The surface covered by the binder was a patch of β-strands and neighbouring loops on a lipoprotein from Bacteroidales. Its side chains were mostly polar or charged, including glutamines, threonines and arginines, with a few aromatic and aliphatic groups among them. The binder was a nanobody (VHH) of 124 residues, numbered here sequentially, like the target, rather than by an antibody scheme.

Target sequence: MKKIFLAIAIAVMAMTTQSCLHGYEDYETTAVVEVVIPDSIELVQMQGTITLRNLSNGYKYSSSAFNLSSVQMDLMRGAYSLEAEGTLRFVNKKDKEKNKEVKYFRSSSDYVEITDHPTTIKAKLIFM

Starting nanobody: QVQLVESGGGLVQPGGSLRLSCAASGFTFRISNFAWFRQAPGKEREGVSWLFADDGSATYVDSVKDRFTISRHNANNTVYLQMNMLKPEDTAIYYCAAYVPIRGGNPGSWNAYWGQGTQVTVSS

Computed backbone of the complex, before any changes:
């Protein structure tokens, strides 16, 4: 009798600790921001900064750690604004001499929802 | 502790020249890429010039081509922007930027760093 009650109490305590940790995991996620590259170019380097600003509390998440055209950031689920700017170094696919060109890029979105794990955001180049 | 410190700005008449300097510290200068950006009052920041370490190439926006020259001096860890034939439209705060390879990160990953800027005013 006492050993059975102790085992139940331990199991209940373990379940409650999991519930506490579960709450934090439900609100945290990963955003993958992919800058959409025109089909007409071949990417050489993308160097810049992507910033996600939480619209509820104003906190900013920034990263410059591009993997090709994408940046990954860990953050809280919510609604964000997105700003990106930087340098796009590329080759025009029609250029048979493969000359490297450079353009300043920007991207912005007034509203993105980050709810899934992970959430992928496609950022369009607005002005090149 | 990456630092970029711009200097050399000032007031100059149209047609004049200025040489901006960007003293860099806290990272491996030789393998980093550099750029100059500028921000005029009431406008968004725009790129001006870029310098790439892999092939030594420099690139310029059309509005400053043939007037501005970006260069680097590895011995003193300094990037320069020589600005000739200055116009009132060149009035802005000029920022140095560095793109530093990330050690232990994804291949081809870079951190971006910015200086605090230096004011250039072109006025008669």
């Amino acid at each position: 009798m006492k050993k059975i009650f102790l085992a139940i109490a331990i199991a209940v305590m373990a379940m409650t600790t999991q519930s506490c940790l579960h709450g934090y995991e439900d609100y945290e996620t990963t955003a993958v921001v992919e800058v959409v590259i025109p089909d007409s170019i071949e990417l050489v380097q993308m160097q810049g900064t992507i910033t996600l600003r939480n619209l509820s509390n104003g906190y900013k998440y920034s990263s410059s750690a591009f993997n090709l055209s994408s940046v990954q950031m860990d953050l809280m689920r919510g609604a964000y604004s997105l700003e990106a700017e930087g340098t796009l170094r590329f080759v025009n696919k029609k250029d048979k001499e493969k000359n490297k060109e450079v353009k300043y890029f920007r991207s912005s979105s007034d509203y993105v929802e980050i709810t899934d794990h992970p959430t992928t955001i496609k950022a369009k180049l607005i002005f090149m | 502790q990456v630092q970029l410190v711009e200097s050399g700005g000032g007031l100059v008449q149209p047609g004049g020249s200025l040489r901006l300097s960007c003293a860099a510290s806290g990272f491996t200068f030789r393998i980093s890429n550099f750029a100059w950006f500028r921000q005029a009052p009431g406008k968004e920041r725009e790129g001006v010039s870029w310098l790439f370490a892999d092939d030594g190439s420099a690139t310029y926006v059309d509005s400053v081509k043939d007037r501005f020259t970006i260069s680097r001096h590895n011995a003193n860890n300094t990037v320069y922007l020589q600005m000739n034939m200055l116009k009132p439209e060149d009035t802005a705060i000029y920022y140095c930027a560095a793109y530093v390879p990330i050690r232990g990160g994804n291949p081809g990953s870079w951190n971006a760093y910015w200086g605090q800027g230096t004011q250039v005013t072109v006025s008669s």

Nothing was measured in the laboratory, and all structures and effects on binding were predicted by computation. In the starting model, the nanobody's CDR2 lay against target T87, R89 and V102, while CDR3 reached target Q47 and the loop from A65 to N67. CDR1 also met target Q47, and framework residues faced target E85, Y104 and R106. Each step made one or more replacements in the nanobody and was compared with the baseline, the best design up to that point.

Step 1, A53->S + G108->M, gave a large predicted gain and became the baseline. Position 53 in CDR2 had no lasting target contact with either side chain, and position 108 in CDR3 only grazed target F66 before and after. Nearby, binder P107 took over from N106 against target N67, and binder S109 settled against target A65, while binder R45 lost its backbone hydrogen bonds to target Y104 and R106. Replacing a flexible glycine may have reshaped CDR3, but the gain could not be assigned to either replacement alone.

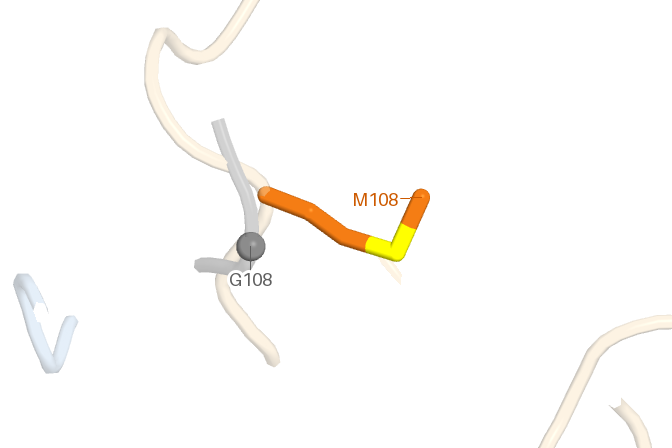
The G108->M site, with no target residue near enough to draw; in close-ups the old side chain is gray, the new one orange and target residues blue. Dashes in these pictures mark polar contacts in a single prediction; the text goes by what most predictions agree on, which may be fewer bonds.

In step 2, the predicted effect of P107->T was negative, and proline was kept. This CDR3 proline had rested against target N67, whereas threonine found no stable partner. Binder Y99 lost its hydrogen bond and packing with target T87, and binder W50 left target Y104. New contacts, including a hydrogen bond from binder N106 to target N67, did not compensate. The rigid proline ring may have helped to hold the loop in position.

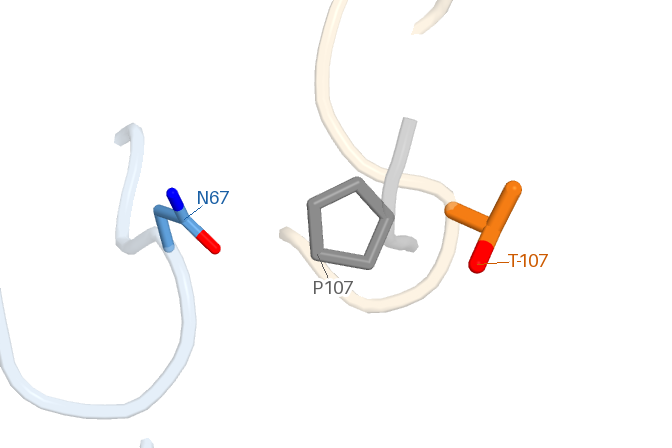
P107->T beside target N67.

Step 3 introduced A112->Y and produced a large predicted loss, leaving the baseline as it was. The CDR3 alanine had sat against target G48 and made a backbone hydrogen bond to target S64. With tyrosine, the nanobody could not be placed reliably on the target. A ring at such a close approach probably required the surrounding interface to adjust, although there were no dependable new contacts to examine.

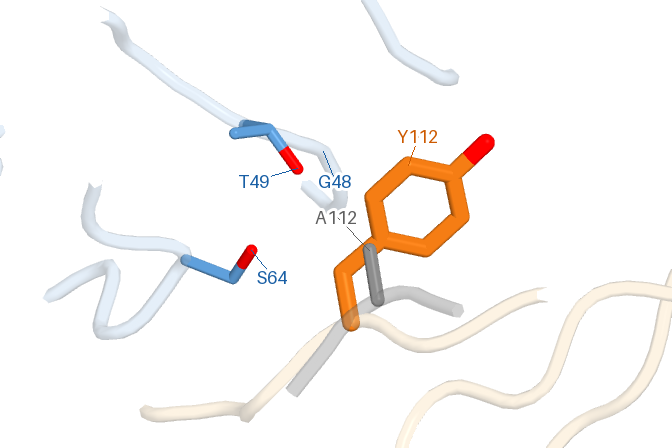
A112->Y with target G48, T49 and S64.

Y99->Q, in step 4, had a strongly negative predicted effect and was not retained. In CDR3, Y99 had lain against target Q47 and T87 and hydrogen-bonded to the latter. The variant gave no trustworthy model of the complex. Glutamine can form hydrogen bonds but lacks the reach and flat face of tyrosine, which suggested that the ring mattered on this part of the strands.

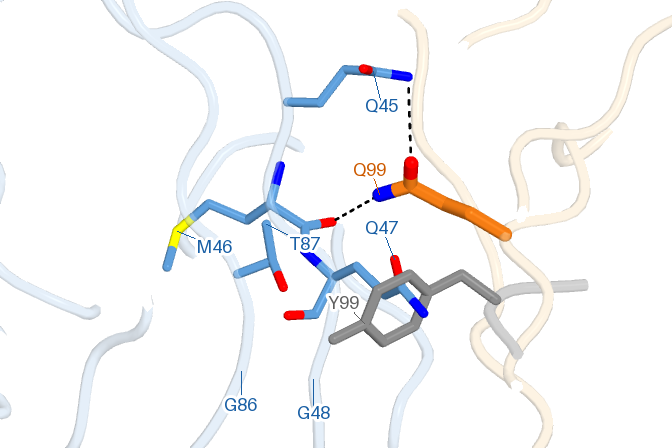
Y99->Q among target Q45, M46, Q47, G48, G86 and T87.

For step 5, D55->F, the result was a large predicted loss, so aspartate stayed. This CDR2 residue had formed a salt bridge with target R89, and the variant's binding position was uncertain. Phenylalanine removed a negative charge and put a bulky nonpolar group beside a basic patch, and either change could have been responsible.

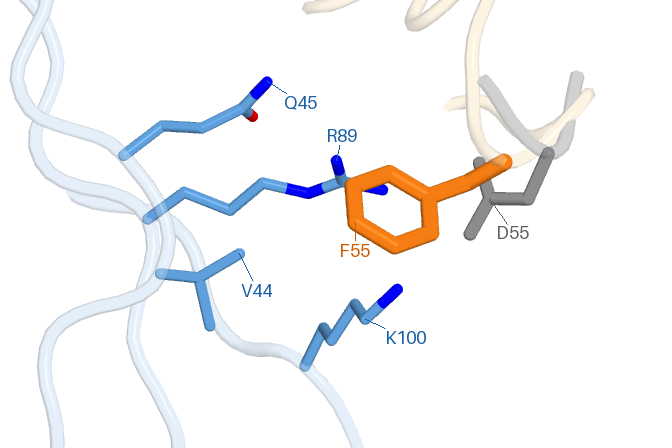
D55->F, with the variant laid onto the earlier design's pose, near target V44, Q45, R89 and K100.

Step 6 combined I102->A + A112->F, with a large predicted loss, and neither was kept. Binder I102 had contacted target A65, and binder A112 had met target G48 and S64. No reliable complex emerged afterwards. The pair shortened one CDR3 packing group and enlarged another, and their contributions could not be separated.

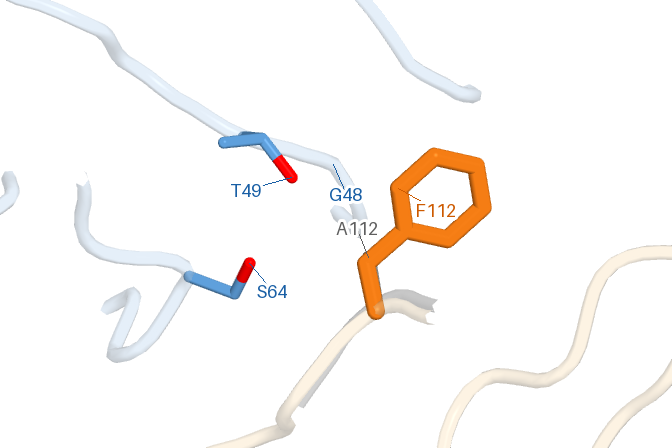
The A112->F site with target G48, T49 and S64.

In step 7, N33->D brought a predicted gain and was carried into the baseline. The CDR1 asparagine had hydrogen-bonded to target Q47 alone, whereas aspartate bonded to both Q45 and Q47. A carboxylate has two accepting oxygens, which plausibly suited the neighbouring glutamine amides. Binder F52 also gained packing against target Q45 and T87, and binder M108 against target Q45. In exchange, binder P107 and S109 lost their packing against the target loop, so contact shifted toward the strands.

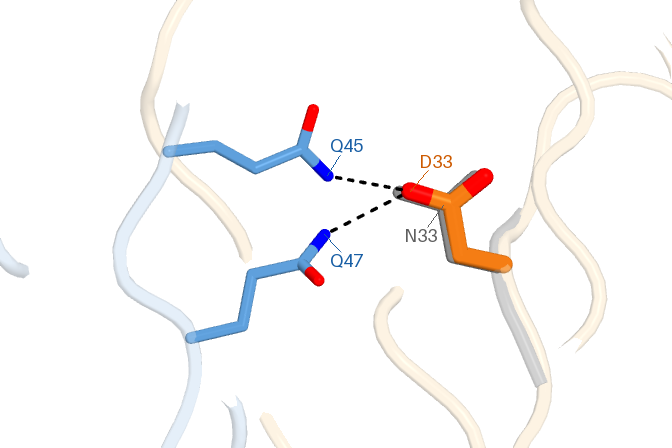
N33->D with target Q45 and Q47.

Step 8 tested A112->F alone, and the predicted effect was strongly negative. Phenylalanine still touched target G48, but the backbone hydrogen bond to target S64 was gone. In CDR2, W50 lost contact with target K103 and Y104, and F52 with target T87. The ring seemed to have shifted the nanobody's seating, a cost not recovered by additions such as a salt bridge between binder D55 and target K100. Alanine remained.

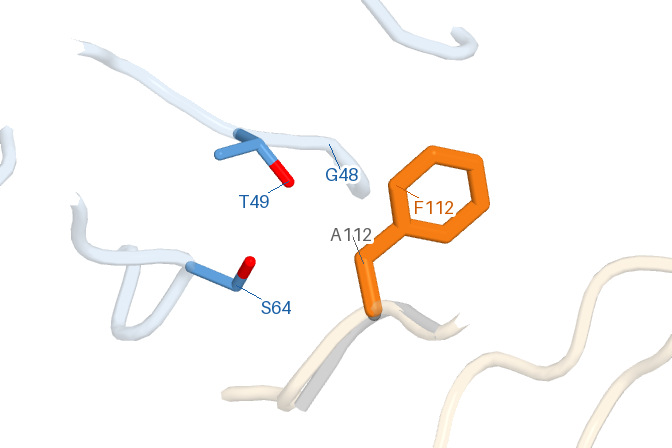
A112->F beside target G48, T49 and S64.

With M108->G + A112->Y, step 9 gave a large predicted loss and was set aside. Returning to glycine removed the methionine's packing against target Q45 and left only a glancing contact with target F66. Tyrosine stayed against target G48 without the backbone bond to target S64. Binder W50 and F52 lost the same contacts as in step 8, and binder D55 again paired with target K100. This step alone did not show which replacement cost more.

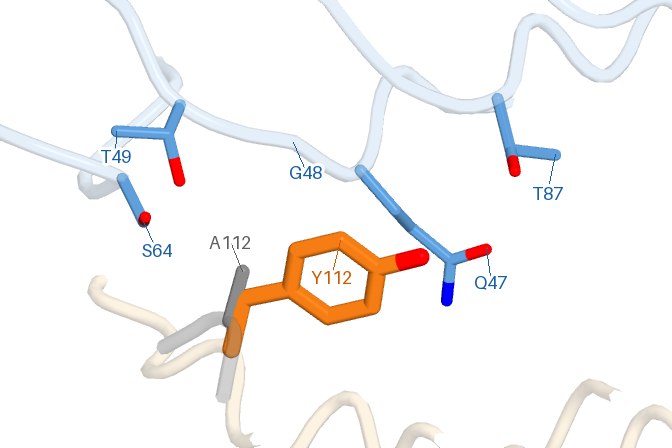
The A112->Y site with target Q47, G48, T49, S64 and T87.

W50->G, in step 10, also led to a large predicted loss, and tryptophan was retained. This CDR2 residue had hydrogen-bonded to target T87 and spread across T87, V102, K103 and Y104. Glycine and its binder neighbour S49 made backbone hydrogen bonds to target Y104 instead, and binder F52 lost contact with target Q45. Backbone bonding was apparently a poor substitute for a side chain that reached target T87.

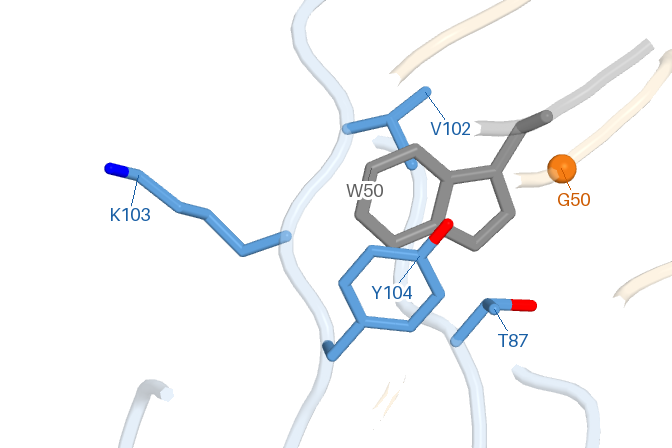
W50->G with target T87, V102, K103 and Y104.

Step 11 applied A112->Y alone to the baseline containing D33, and predicted binding was essentially unchanged. Tyrosine lay against target Q47 and G48 and gave up the backbone bond to target S64. Binder Y99 now bonded to the backbone of that serine, binder D55 paired with target K100, and binder E44 touched target M128. Against this, binder D33 lost its bond to target Q45, and binder W50 left target K103 and Y104. The contrast with step 3 suggested that tolerance of tyrosine depended on the rest of the nanobody, and the contrast with step 9 pointed to a role for M108, at least alongside Y112. The baseline did not change.

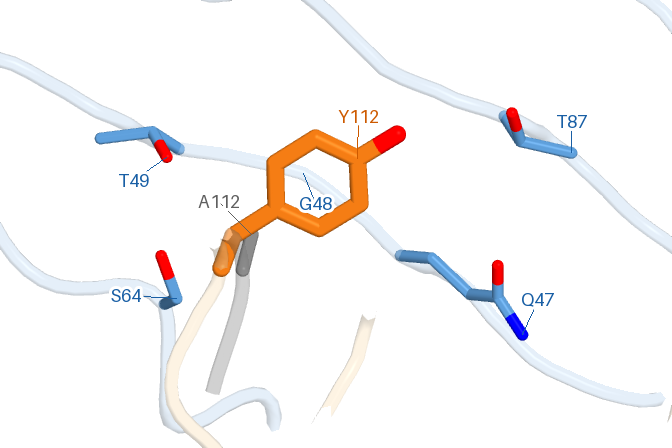
A112->Y among target Q47, G48, T49, S64 and T87.

In step 12, N106->R + A112->Y had a strongly negative predicted effect and was not adopted. Binder N106 in CDR3 had only brushed target N67, and arginine made no persistent contact. Tyrosine touched only target G48, while binder W50, F52 and M108 lost packing against target K103, T87 and Q45, respectively. Since tyrosine alone had been neutral, arginine appeared to be unfavorable in this combination, although its own contacts did not explain why.

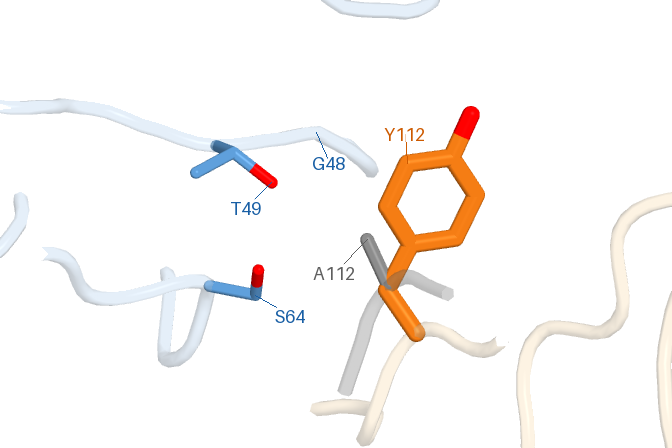
The A112->Y site near target G48, T49 and S64.

Step 13, W50->D + N111->D, gave neither a predicted gain nor a loss, and the baseline stood. Aspartate at position 50 preserved the hydrogen bond to target T87 and packing against T87 and Y104, and added a backbone bond to target Y104. Position 111 in CDR3 remained at the fringe of target S64. Binder M108 lost contact with target Q45, and binder S109 lost its bond to the backbone of target F66. Set beside step 10, this suggested that engaging target T87 mattered more than tryptophan's bulk, though D111 may have contributed.

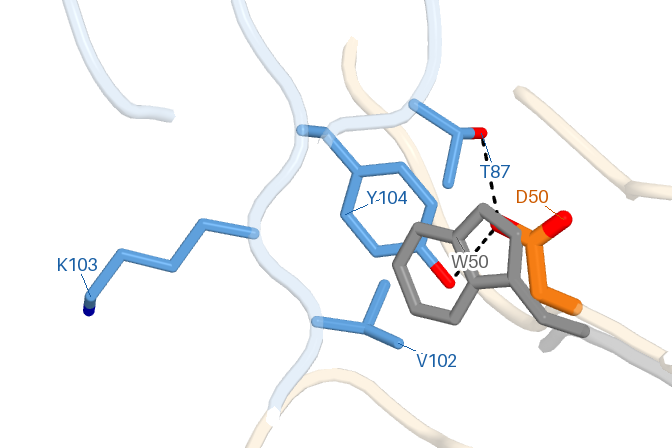
The W50->D site with target T87, V102, K103 and Y104.

W110->L + A112->I, in step 14, resulted in a large predicted loss, and both were discarded. Binder W110 in CDR3 had covered target Q45 and Q47, close to where binder A112 met target G48. The variant had no dependable placement. Loss of the broad ring over the glutamines and crowding by a branched isoleucine were both possible causes.

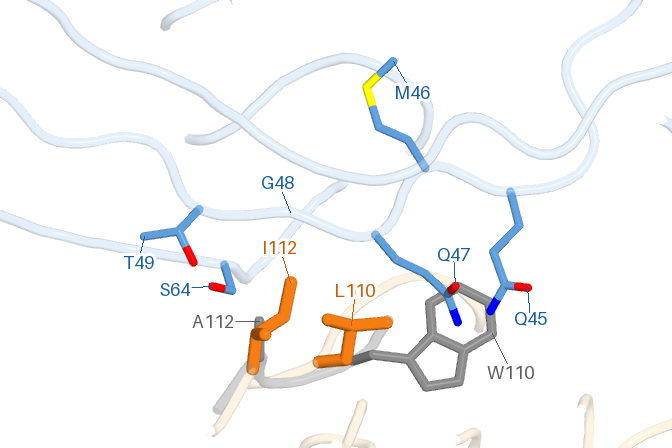
W110->L + A112->I with target Q45, M46, Q47, G48, T49 and S64.

For N106->S in step 15, the predicted effect was neutral, and asparagine was kept. Both side chains made only marginal contact with target N67, and the rest of the interface was undisturbed. This peripheral position appeared to accept either small polar residue.

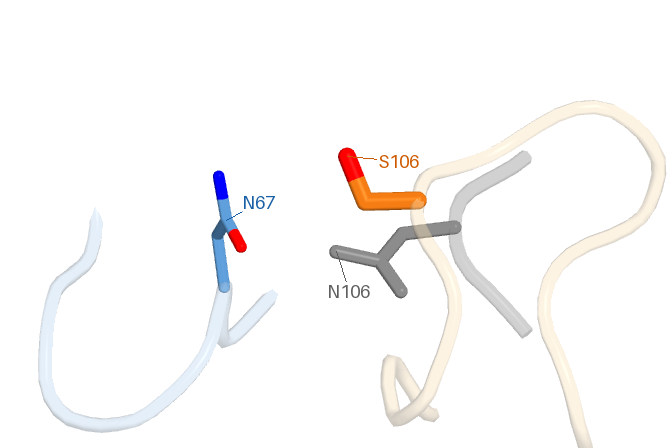
N106->S beside target N67.

Step 16 paired D54->R + I102->T and gave a large predicted loss, so neither was carried forward. Binder D54 in CDR2 had formed a salt bridge with target R89, and binder I102 had rested on target A65. The new complex could not be modelled with confidence. Arginine would be expected to repel target R89, but threonine also reduced a nonpolar packing group, and the two effects were not isolated.

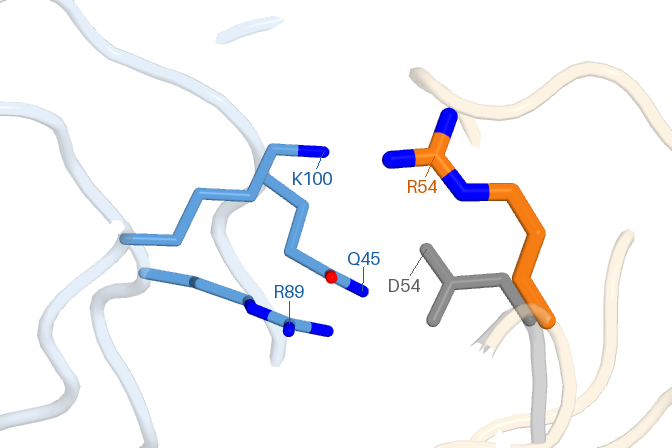
The D54->R site with target Q45, R89 and K100.

The best design overall was the baseline set in step 7, carrying N33->D + A53->S + G108->M. It showed a large predicted gain over the starting nanobody, and its interface was modelled with confidence.

Final nanobody: QVQLVESGGGLVQPGGSLRLSCAASGFTFRISDFAWFRQAPGKEREGVSWLFSDDGSATYVDSVKDRFTISRHNANNTVYLQMNMLKPEDTAIYYCAAYVPIRGGNPMSWNAYWGQGTQVTVSS

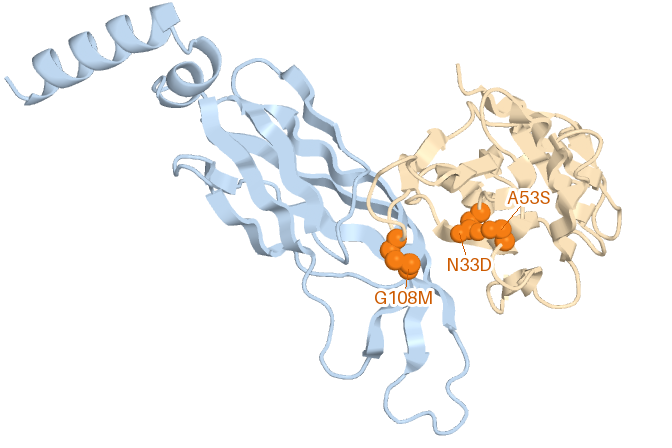
The whole final complex, with the target in pale blue, the binder in pale orange and side chains that differ from the start as orange spheres.

Taken together, the predictions favored a binder that offered hydrogen-bond acceptors and broad side chains to the target's polar strands. Target Q45 and Q47 were best served by aspartate at binder position 33, with packing from binder F52, Y99, M108 and W110. Target T87 favored tyrosine at binder position 99 and a side chain at position 50 able to both pack and hydrogen-bond. Target R89 was matched by acidic residues at binder positions 54 and 55, although only the latter was tested alone. Framework residues F37, E44, R45 and W114 completed the modelled interface against target Y104, R106 and E85, but were never varied.

In CDR3, the predictions favored keeping proline at 107 and a small alanine at 112, opposite target G48. Larger residues at 112 were neutral at best and usually accompanied large predicted losses. The predictions also argued against removing the side chain at binder position 50, giving up the ring at 99, or placing nonpolar or positive groups where the aspartates met target R89.